User: The target is an SRPBCC family protein.

Target sequence: MTTIQKTVRINADIDSVWAKISDTAGISNLIGFLASSVQNGDTRTCTLDQGGELVEKIISVDPKLKRVMYSITKSPLNMEFHAASMQVNETENGSELVWTVDLLPPESVEHMEPMLAGACADMETTLAS

Starting minibinder: NPRVEMLQKAVDLTGFKVSMLMTGLKGRLHYAEKEGVPPEETERERRGYEAAIREAQAELAILKKMLAEAEAAANQ

Backbone model:
């Protein structure tokens, strides 16, 4: 399986959640393992709390869809392919984030899925604040 | 300097592994609670993650010392 999808329920209105998600340069404020995030144009560079770096390309920020798409282009994992989307939806009692990651090779799922789970745990709080 | 470059890459990769393991433990505990996973199973997973984290942190500490020594030698 080459796709990871996580759904985060967020106790906040959709406009508040989208404001945080669409501020792509501020991703380190949302995810605990990111020590810093610097963005220059469409290139986002993140440092991790214990060391290492992620370089990402922001592919789209679509306010009509409330969706961000990005790709990791350089990381210690040395993936063949990575594409991810963050889709914000309104729910009956608040909002949700649907975070979908497609990657190759399939073995990368073992490493990436726990990272996404931890980030989702953080975002339940940081997206609601 | 090839030795400094090699050690820097090792430090970065091992640091990334520590971050992955620590975040993975956080995520696993968070969703195990929400899914009603038995405490005994959750505790076994916690111990496994914690052992792997300790091993990676020890390796990272050694690599950081080696890098600092290599950097000092390169500046002579």
């Amino acid at each position: 399986m080459t796709t990871i999808q996580k759904t985060v329920r967020i106790n906040a209105d959709i406009d508040s959640v989208w404001a945080k998600i669409s501020d792509t340069a501020g991703i380190s404020n949302l995810i605990g393992f990111l020590a810093s995030s610097v963005q220059n144009g469409d290139t986002r560079t993140c440092t991790l709390d214990q060391g290492g770096e992620l370089v990402e390309k922001i592919i789209s920020v679509d306010p009509k869809l409330k969706r961000v798409m990005y790709s990791i282009t350089k990381s210690p994992l040395n993936m063949e392919f990575h594409a991810a989307s963050m889709q914000v939806n309104e729910t009956e009692n608040g909002s949700e984030l649907v975070w979908t990651v497609d990657l190759l090779p399939p073995e990368s799922v073992e490493h990436m899925e726990p990272m996404l789970a931890g980030a989702c745990a953080d975002m339940e709080t940081t997206l609601a604040s | 300097n090839p030795r400094v470059e090699m050690l820097q890459k090792a430090v970065d990769l091992t640091g990334f592994k520590v971050s992955m393991l620590m975040t993975g433990l956080k995520g696993r505990l968070h969703y195990a609670e929400k899914e009603g996973v038995p405490p005994e199973e959750t505790e076994r997973e916690r111990r496994g993650y914690e052992a792997a984290i300790r091993e990676a942190q020890a390796e990272l500490a050694i690599l950081k010392k080696m890098l600092a020594e290599a950097e000092a030698a390169a500046n002579q």

All structures and outcomes here are computed predictions, not measurements.

The first mutant is F16->M + Y49->W. Binder F16 contacts target L48, L54, P76, L77 and M115, with a backbone hydrogen bond to G51, while binder Y49 grazes target P114. Estimate whether this improves, impairs or maintains binding.

Expert: It likely maintains predicted binding, so the starting sequence remains the working design. M16 keeps all those partners except M115, and W49 rests on target P114. Methionine seems long and hydrophobic enough to replace the ring.

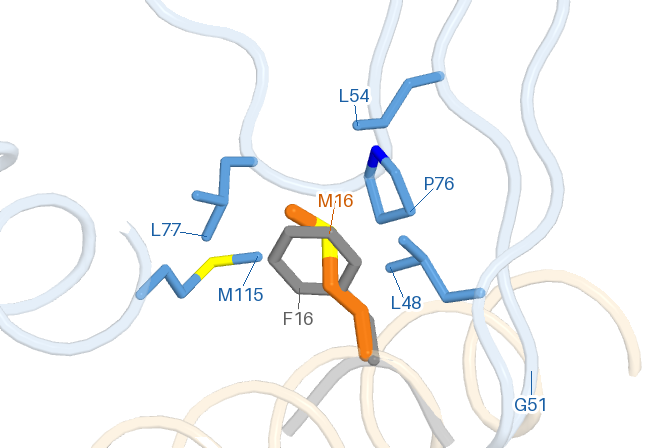
F16->M is shown with target L48, L54, P76, L77 and M115, the old side chain gray, the new one orange and target residues blue. Only one of the repeated predictions is pictured each time, with dashes for its possible hydrogen bonds; the text follows the consensus of the predictions, so the two can differ.

User: Binder G27 lightly touches target A117 and G118, as binder Y49 does target P114. Is G27->I + Y49->W bad news for binding?

Expert: Yes, predicted binding is far worse. I27 presses on A117 and G118, W49 has no stable contact, and binder F16, S19 and T23 each lose an interaction. Since W49 is tolerated in the previous mutant, isoleucine probably crowds a close approach between helices.

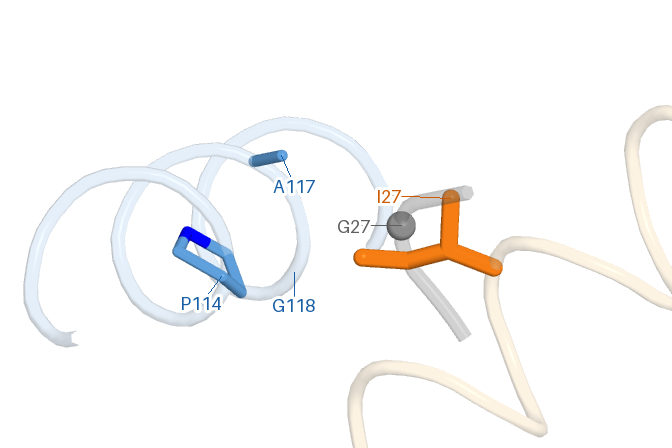
G27->I is shown with target P114, A117 and G118.

User: Binder V18 rests on target Q50, and binder G24 skims target P114. Could V18->H + G24->N weaken the interaction?

Expert: Yes, it is predicted to weaken it greatly. No reliable bound arrangement emerges, so contacts cannot explain why. Position 24 may lack room for a side chain, but histidine could also be responsible.

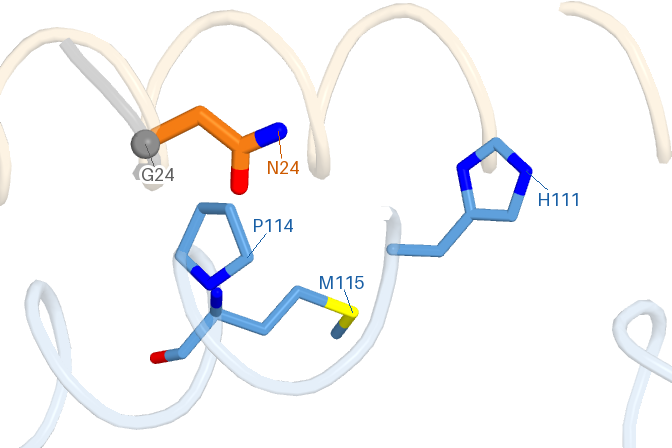
G24->N is shown with target H111, P114 and M115.

User: Binder G15 grazes target Q50 and G51. Binder S19 touches target L48 and Q50 and hydrogen-bonds to D49 and the Q50 backbone. Does the G15->F + S19->M mutant hold on more tightly?

Expert: Seemingly not; its modelled grip loosens. F15 lies against target Q50 and G51, and M19 against F33, L48, Q50 and M115. The serine's hydrogen bonds vanish, and binder M20 leaves target M115. Bulky nonpolar groups may suit this polar loop poorly, despite the added contact.

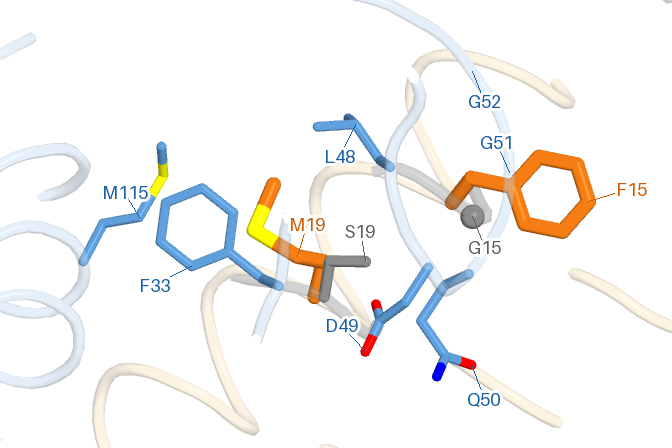
G15->F + S19->M is shown with target F33, L48, D49, Q50, G51 and M115.

User: Binder D12 sits against target G52, and binder S19 bonds to target D49 and Q50. Estimate how D12->V + S19->A affects binding.

Expert: It is expected to impair it. V12 only brushes target G51, G52 and P76, while A19 keeps just a contact with Q50. Losing the serine hydroxyl is a plausible cause, though valine may contribute.

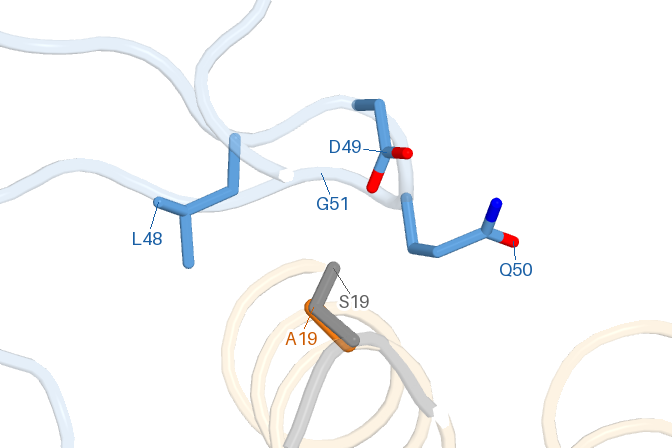
S19->A is shown with target L48, D49, Q50 and G51.

User: Binder F16 occupies the hydrophobic patch around target L48 and L77, and binder V18 meets target Q50. Is F16->W + V18->Q bad news?

Expert: No, the prediction is neither good nor bad. W16 covers the same patch and reaches target M112, but drops the backbone bond to G51. Q18 still meets Q50. The patch apparently accepts a larger ring.

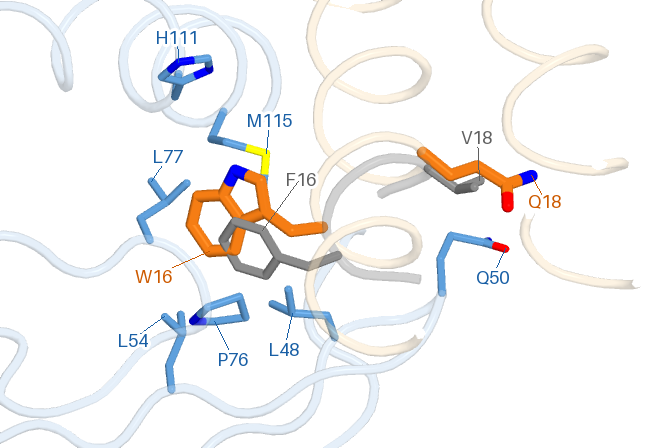
F16->W + V18->Q is shown with target L48, Q50, L54, P76, L77 and M115.

User: F16->L + H30->R changes that same phenylalanine and binder H30, which touches target A121 and hydrogen-bonds to E124. Could it weaken the interaction?

Expert: Yes, weaker binding is predicted. R30 forms a salt bridge with target E124, but L16 keeps only P76, L77 and M115. Leucine may lack the reach of phenylalanine, methionine and tryptophan, although arginine's effect cannot be separated out.

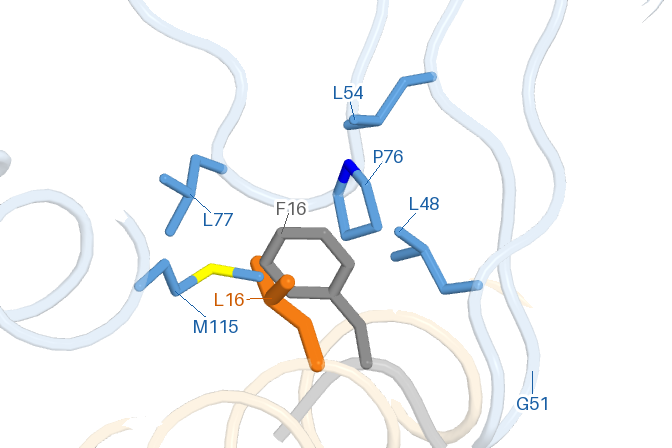
F16->L is shown with target L48, L54, P76, L77 and M115.

User: Binder V18 contacts target Q50, and binder G27 skims target A117 and G118. Does V18->D + G27->I give a tighter hold?

Expert: Seemingly not; the computed grip loosens sharply, and the binder cannot be placed reliably. Both mutants containing I27 fare very poorly, which suggests crowding there, though an aspartate near target D49 might also hurt.

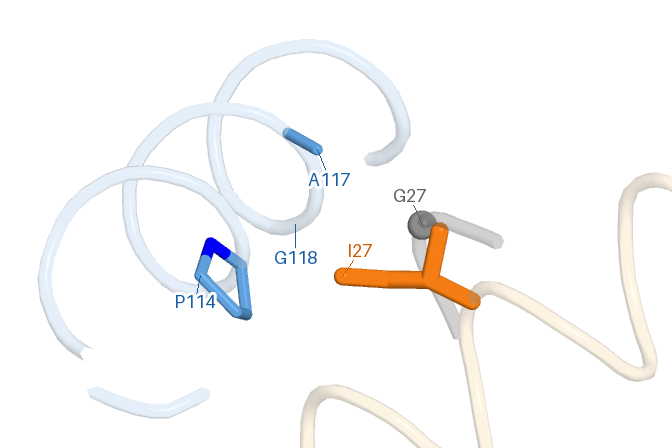
G27->I is shown beside target P114, A117 and G118.

User: Binder T23 meets target F33, M115 and G118, and binder Y31 lies on target A117 and C120. Estimate the effect of T23->L + Y31->M.

Expert: It likely impairs predicted binding. L23 keeps the same partners, M31 makes no lasting contact, and binder S19 loses its hydrogen bonds. The larger leucine may push the helix off the target loop, or the tyrosine may be missed.

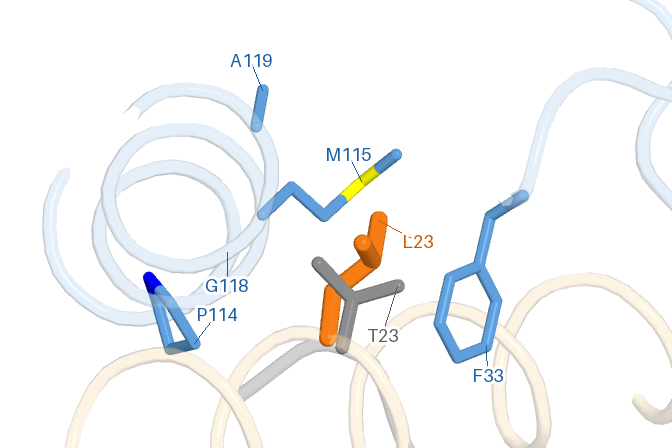
T23->L is shown with target F33, M115 and G118.

User: Binder D12 touches target G52, and binder Y31 touches target A117 and C120. Is D12->Y + Y31->Q bad news for binding?

Expert: No, predicted binding is about unchanged. Y12 lies across target G52, E53 and P76 and hydrogen-bonds to the E53 backbone, while Q31 disengages. Either Y31 matters little or the gain at 12 offsets its loss.

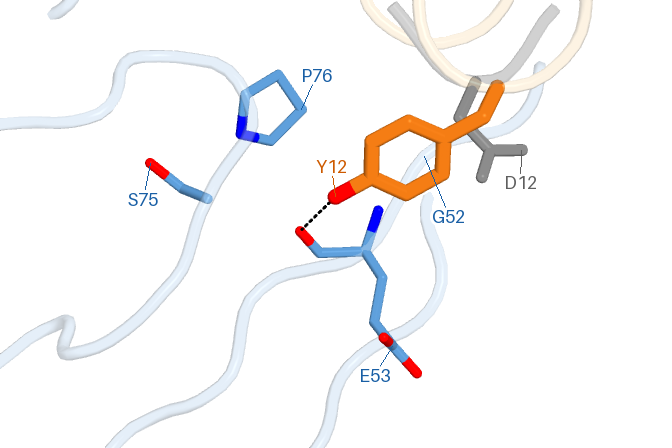
D12->Y is shown with target G52, E53, S75 and P76.

User: Binder F16 fills the hydrophobic patch, and binder T23 meets target F33, M115 and G118. Could F16->P + T23->I weaken the interaction?

Expert: Yes, a large loss is predicted. P16 touches only target G51, G52 and P76, and I23 loses G118. Proline probably leaves the patch mostly uncovered and strains the helix, and isoleucine may add unwelcome bulk.

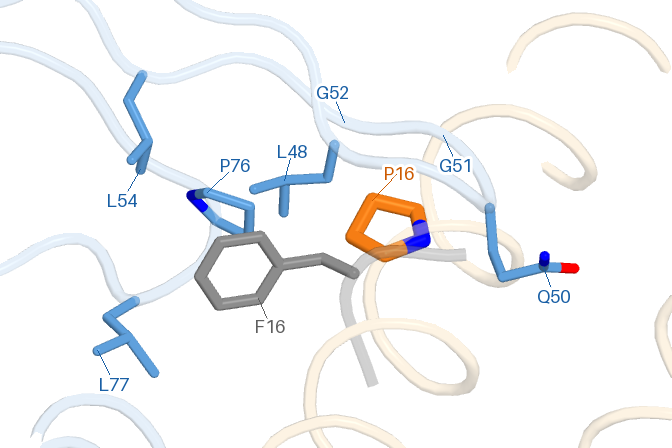
F16->P is shown with target L48, G51, G52, L54, P76 and L77.

User: Binder S19 bonds to target D49 and Q50, one helical turn from binder T23 on target F33, M115 and G118. Does the S19->T + T23->A mutant hold on more tightly?

Expert: Seemingly yes; predicted binding improves, and this becomes the working design. T19 trades the loop contacts for target F33 and M115, A23 keeps F33, and binder M20 gains target P114. Binder F16 loses its backbone bond to G51, which thus appears dispensable. Alanine may make room for threonine's extra methyl group, but neither substitution can be credited alone.

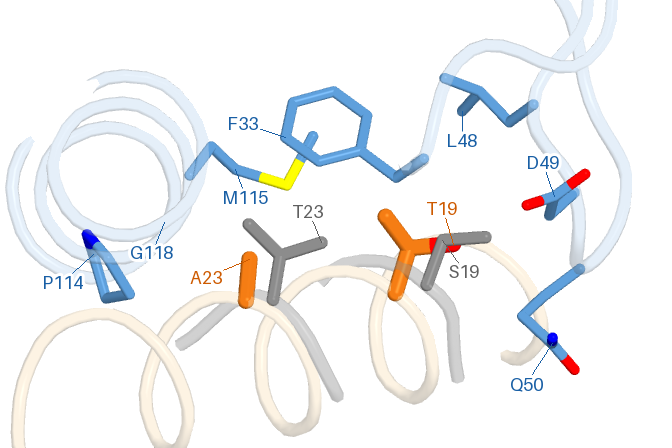
S19->T + T23->A is shown with target F33, D49, Q50, P114, M115 and G118.

User: In this design, binder K26 touches target G118 and A121 and forms a salt bridge with D122. Binder D12 still meets target G52. Estimate what D12->W + K26->E does to binding.

Expert: It is expected to impair it severely. W12 spreads over target G52, K74, S75 and P76 and bonds to the E53 backbone, but E26 puts a negative charge beside D122. Repulsion is the likelier cause, since an aromatic residue at 12 is tolerated in an earlier mutant.

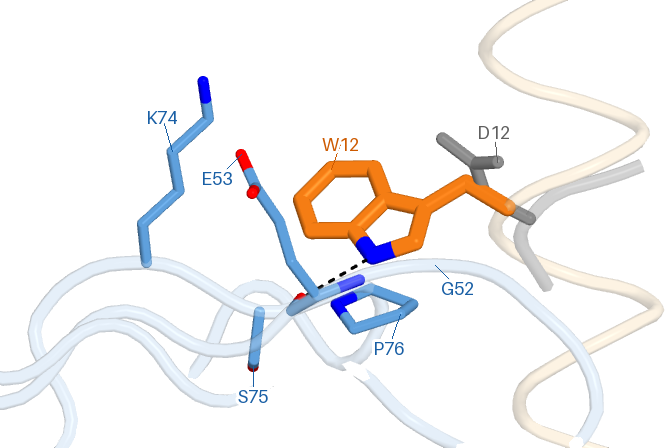
D12->W is shown with target G52, E53, K74, S75 and P76.

User: D12->P + K26->R replaces those same partners of target G52 and D122. Is that bad news?

Expert: No, computed binding is much the same, and the working design stands. P12 only grazes target G51, G52 and P76. R26 loses the contacts with G118 and A121 but preserves the salt bridge, suggesting that charge is what matters at 26.

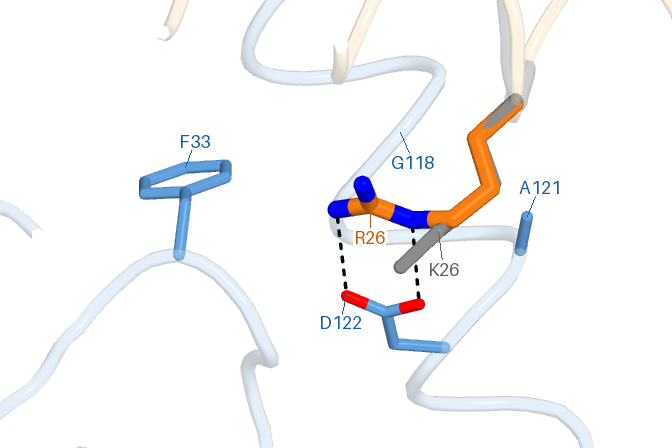
K26->R is shown with target F33, G118, A121 and D122.

User: Binder L13 rests on target P76, and binder T19 on target F33 and M115. Could L13->F + T19->N weaken the interaction?

Expert: Unlikely; predicted binding stays similar, and neither substitution is kept. F13 just brushes target P76 and L77. N19 turns to target L48 and Q50 and hydrogen-bonds to the backbones of D49, Q50 and G51, which may compensate for the lost hydrophobic contacts.

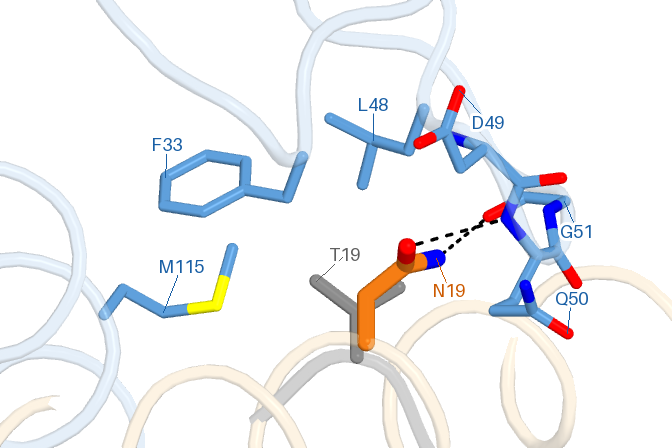
T19->N is shown with target F33, L48, D49, Q50, G51 and M115.

User: Binder T14 has no persistent contact with the target, while binder H30 touches target A121 and E124, hydrogen-bonding to the latter. Does the T14->A + H30->N mutant hold on more tightly?

Expert: Seemingly yes; the modelled grip tightens, and both substitutions join the working design. N30 retains the A121 contact and the E124 hydrogen bond, A14 stays off the interface, and binder M22 leaves target Q50. The contacts do not explain the gain, though alanine may stabilize the helix.

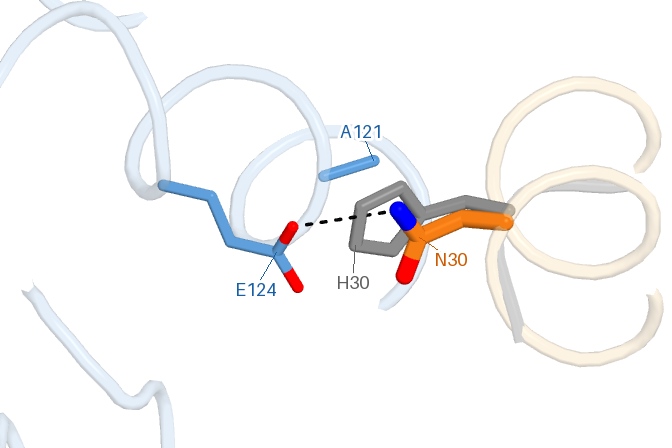
H30->N is shown with target A121 and E124.

User: Which design is best overall?

Expert: The one carrying T14->A + S19->T + T23->A + H30->N. It is predicted to bind far better than the start, with a confidently modelled interface in which binder T19 also hydrogen-bonds to target D49, and binder A23 makes a backbone hydrogen bond with target G118.

Final sequence: NPRVEMLQKAVDLAGFKVTMLMAGLKGRLNYAEKEGVPPEETERERRGYEAAIREAQAELAILKKMLAEAEAAANQ

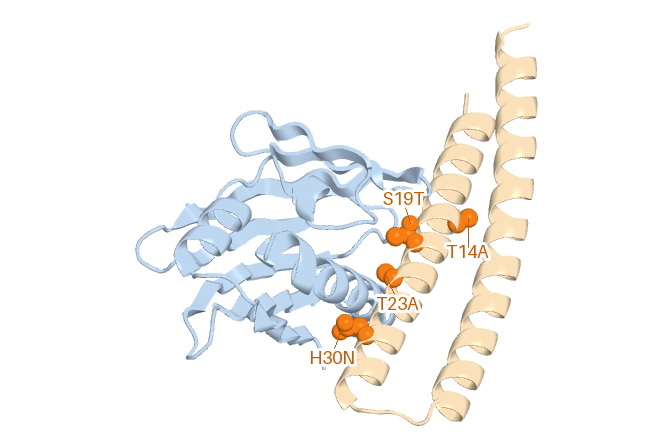
The final complex is shown with the target pale blue, the binder pale orange and the changed side chains as orange spheres.

User: What does this target want from a binder?

Expert: The predictions favor an interface carried by the binder's first helix, though each preference is inferred from paired substitutions. Position 16 suits a large or long hydrophobic residue (phenylalanine, tryptophan or methionine) against target L48, P76 and L77, flanked by binder L13 and M20. Position 19 suits a compact polar residue near target D49, such as threonine, combined with alanine at 23 against target F33. Further along, they favor a positive charge at 26 for target D122 and a hydrogen-bonding residue such as asparagine at 30, which shares target E124 with binder K34. Position 12 appears more permissive.

They disfavor proline or leucine at 16, nonpolar replacements at 19, leucine or isoleucine at 23 and a negative charge at 26. Glycine looks safest at 24 and 27, where the target helix seems to leave little room.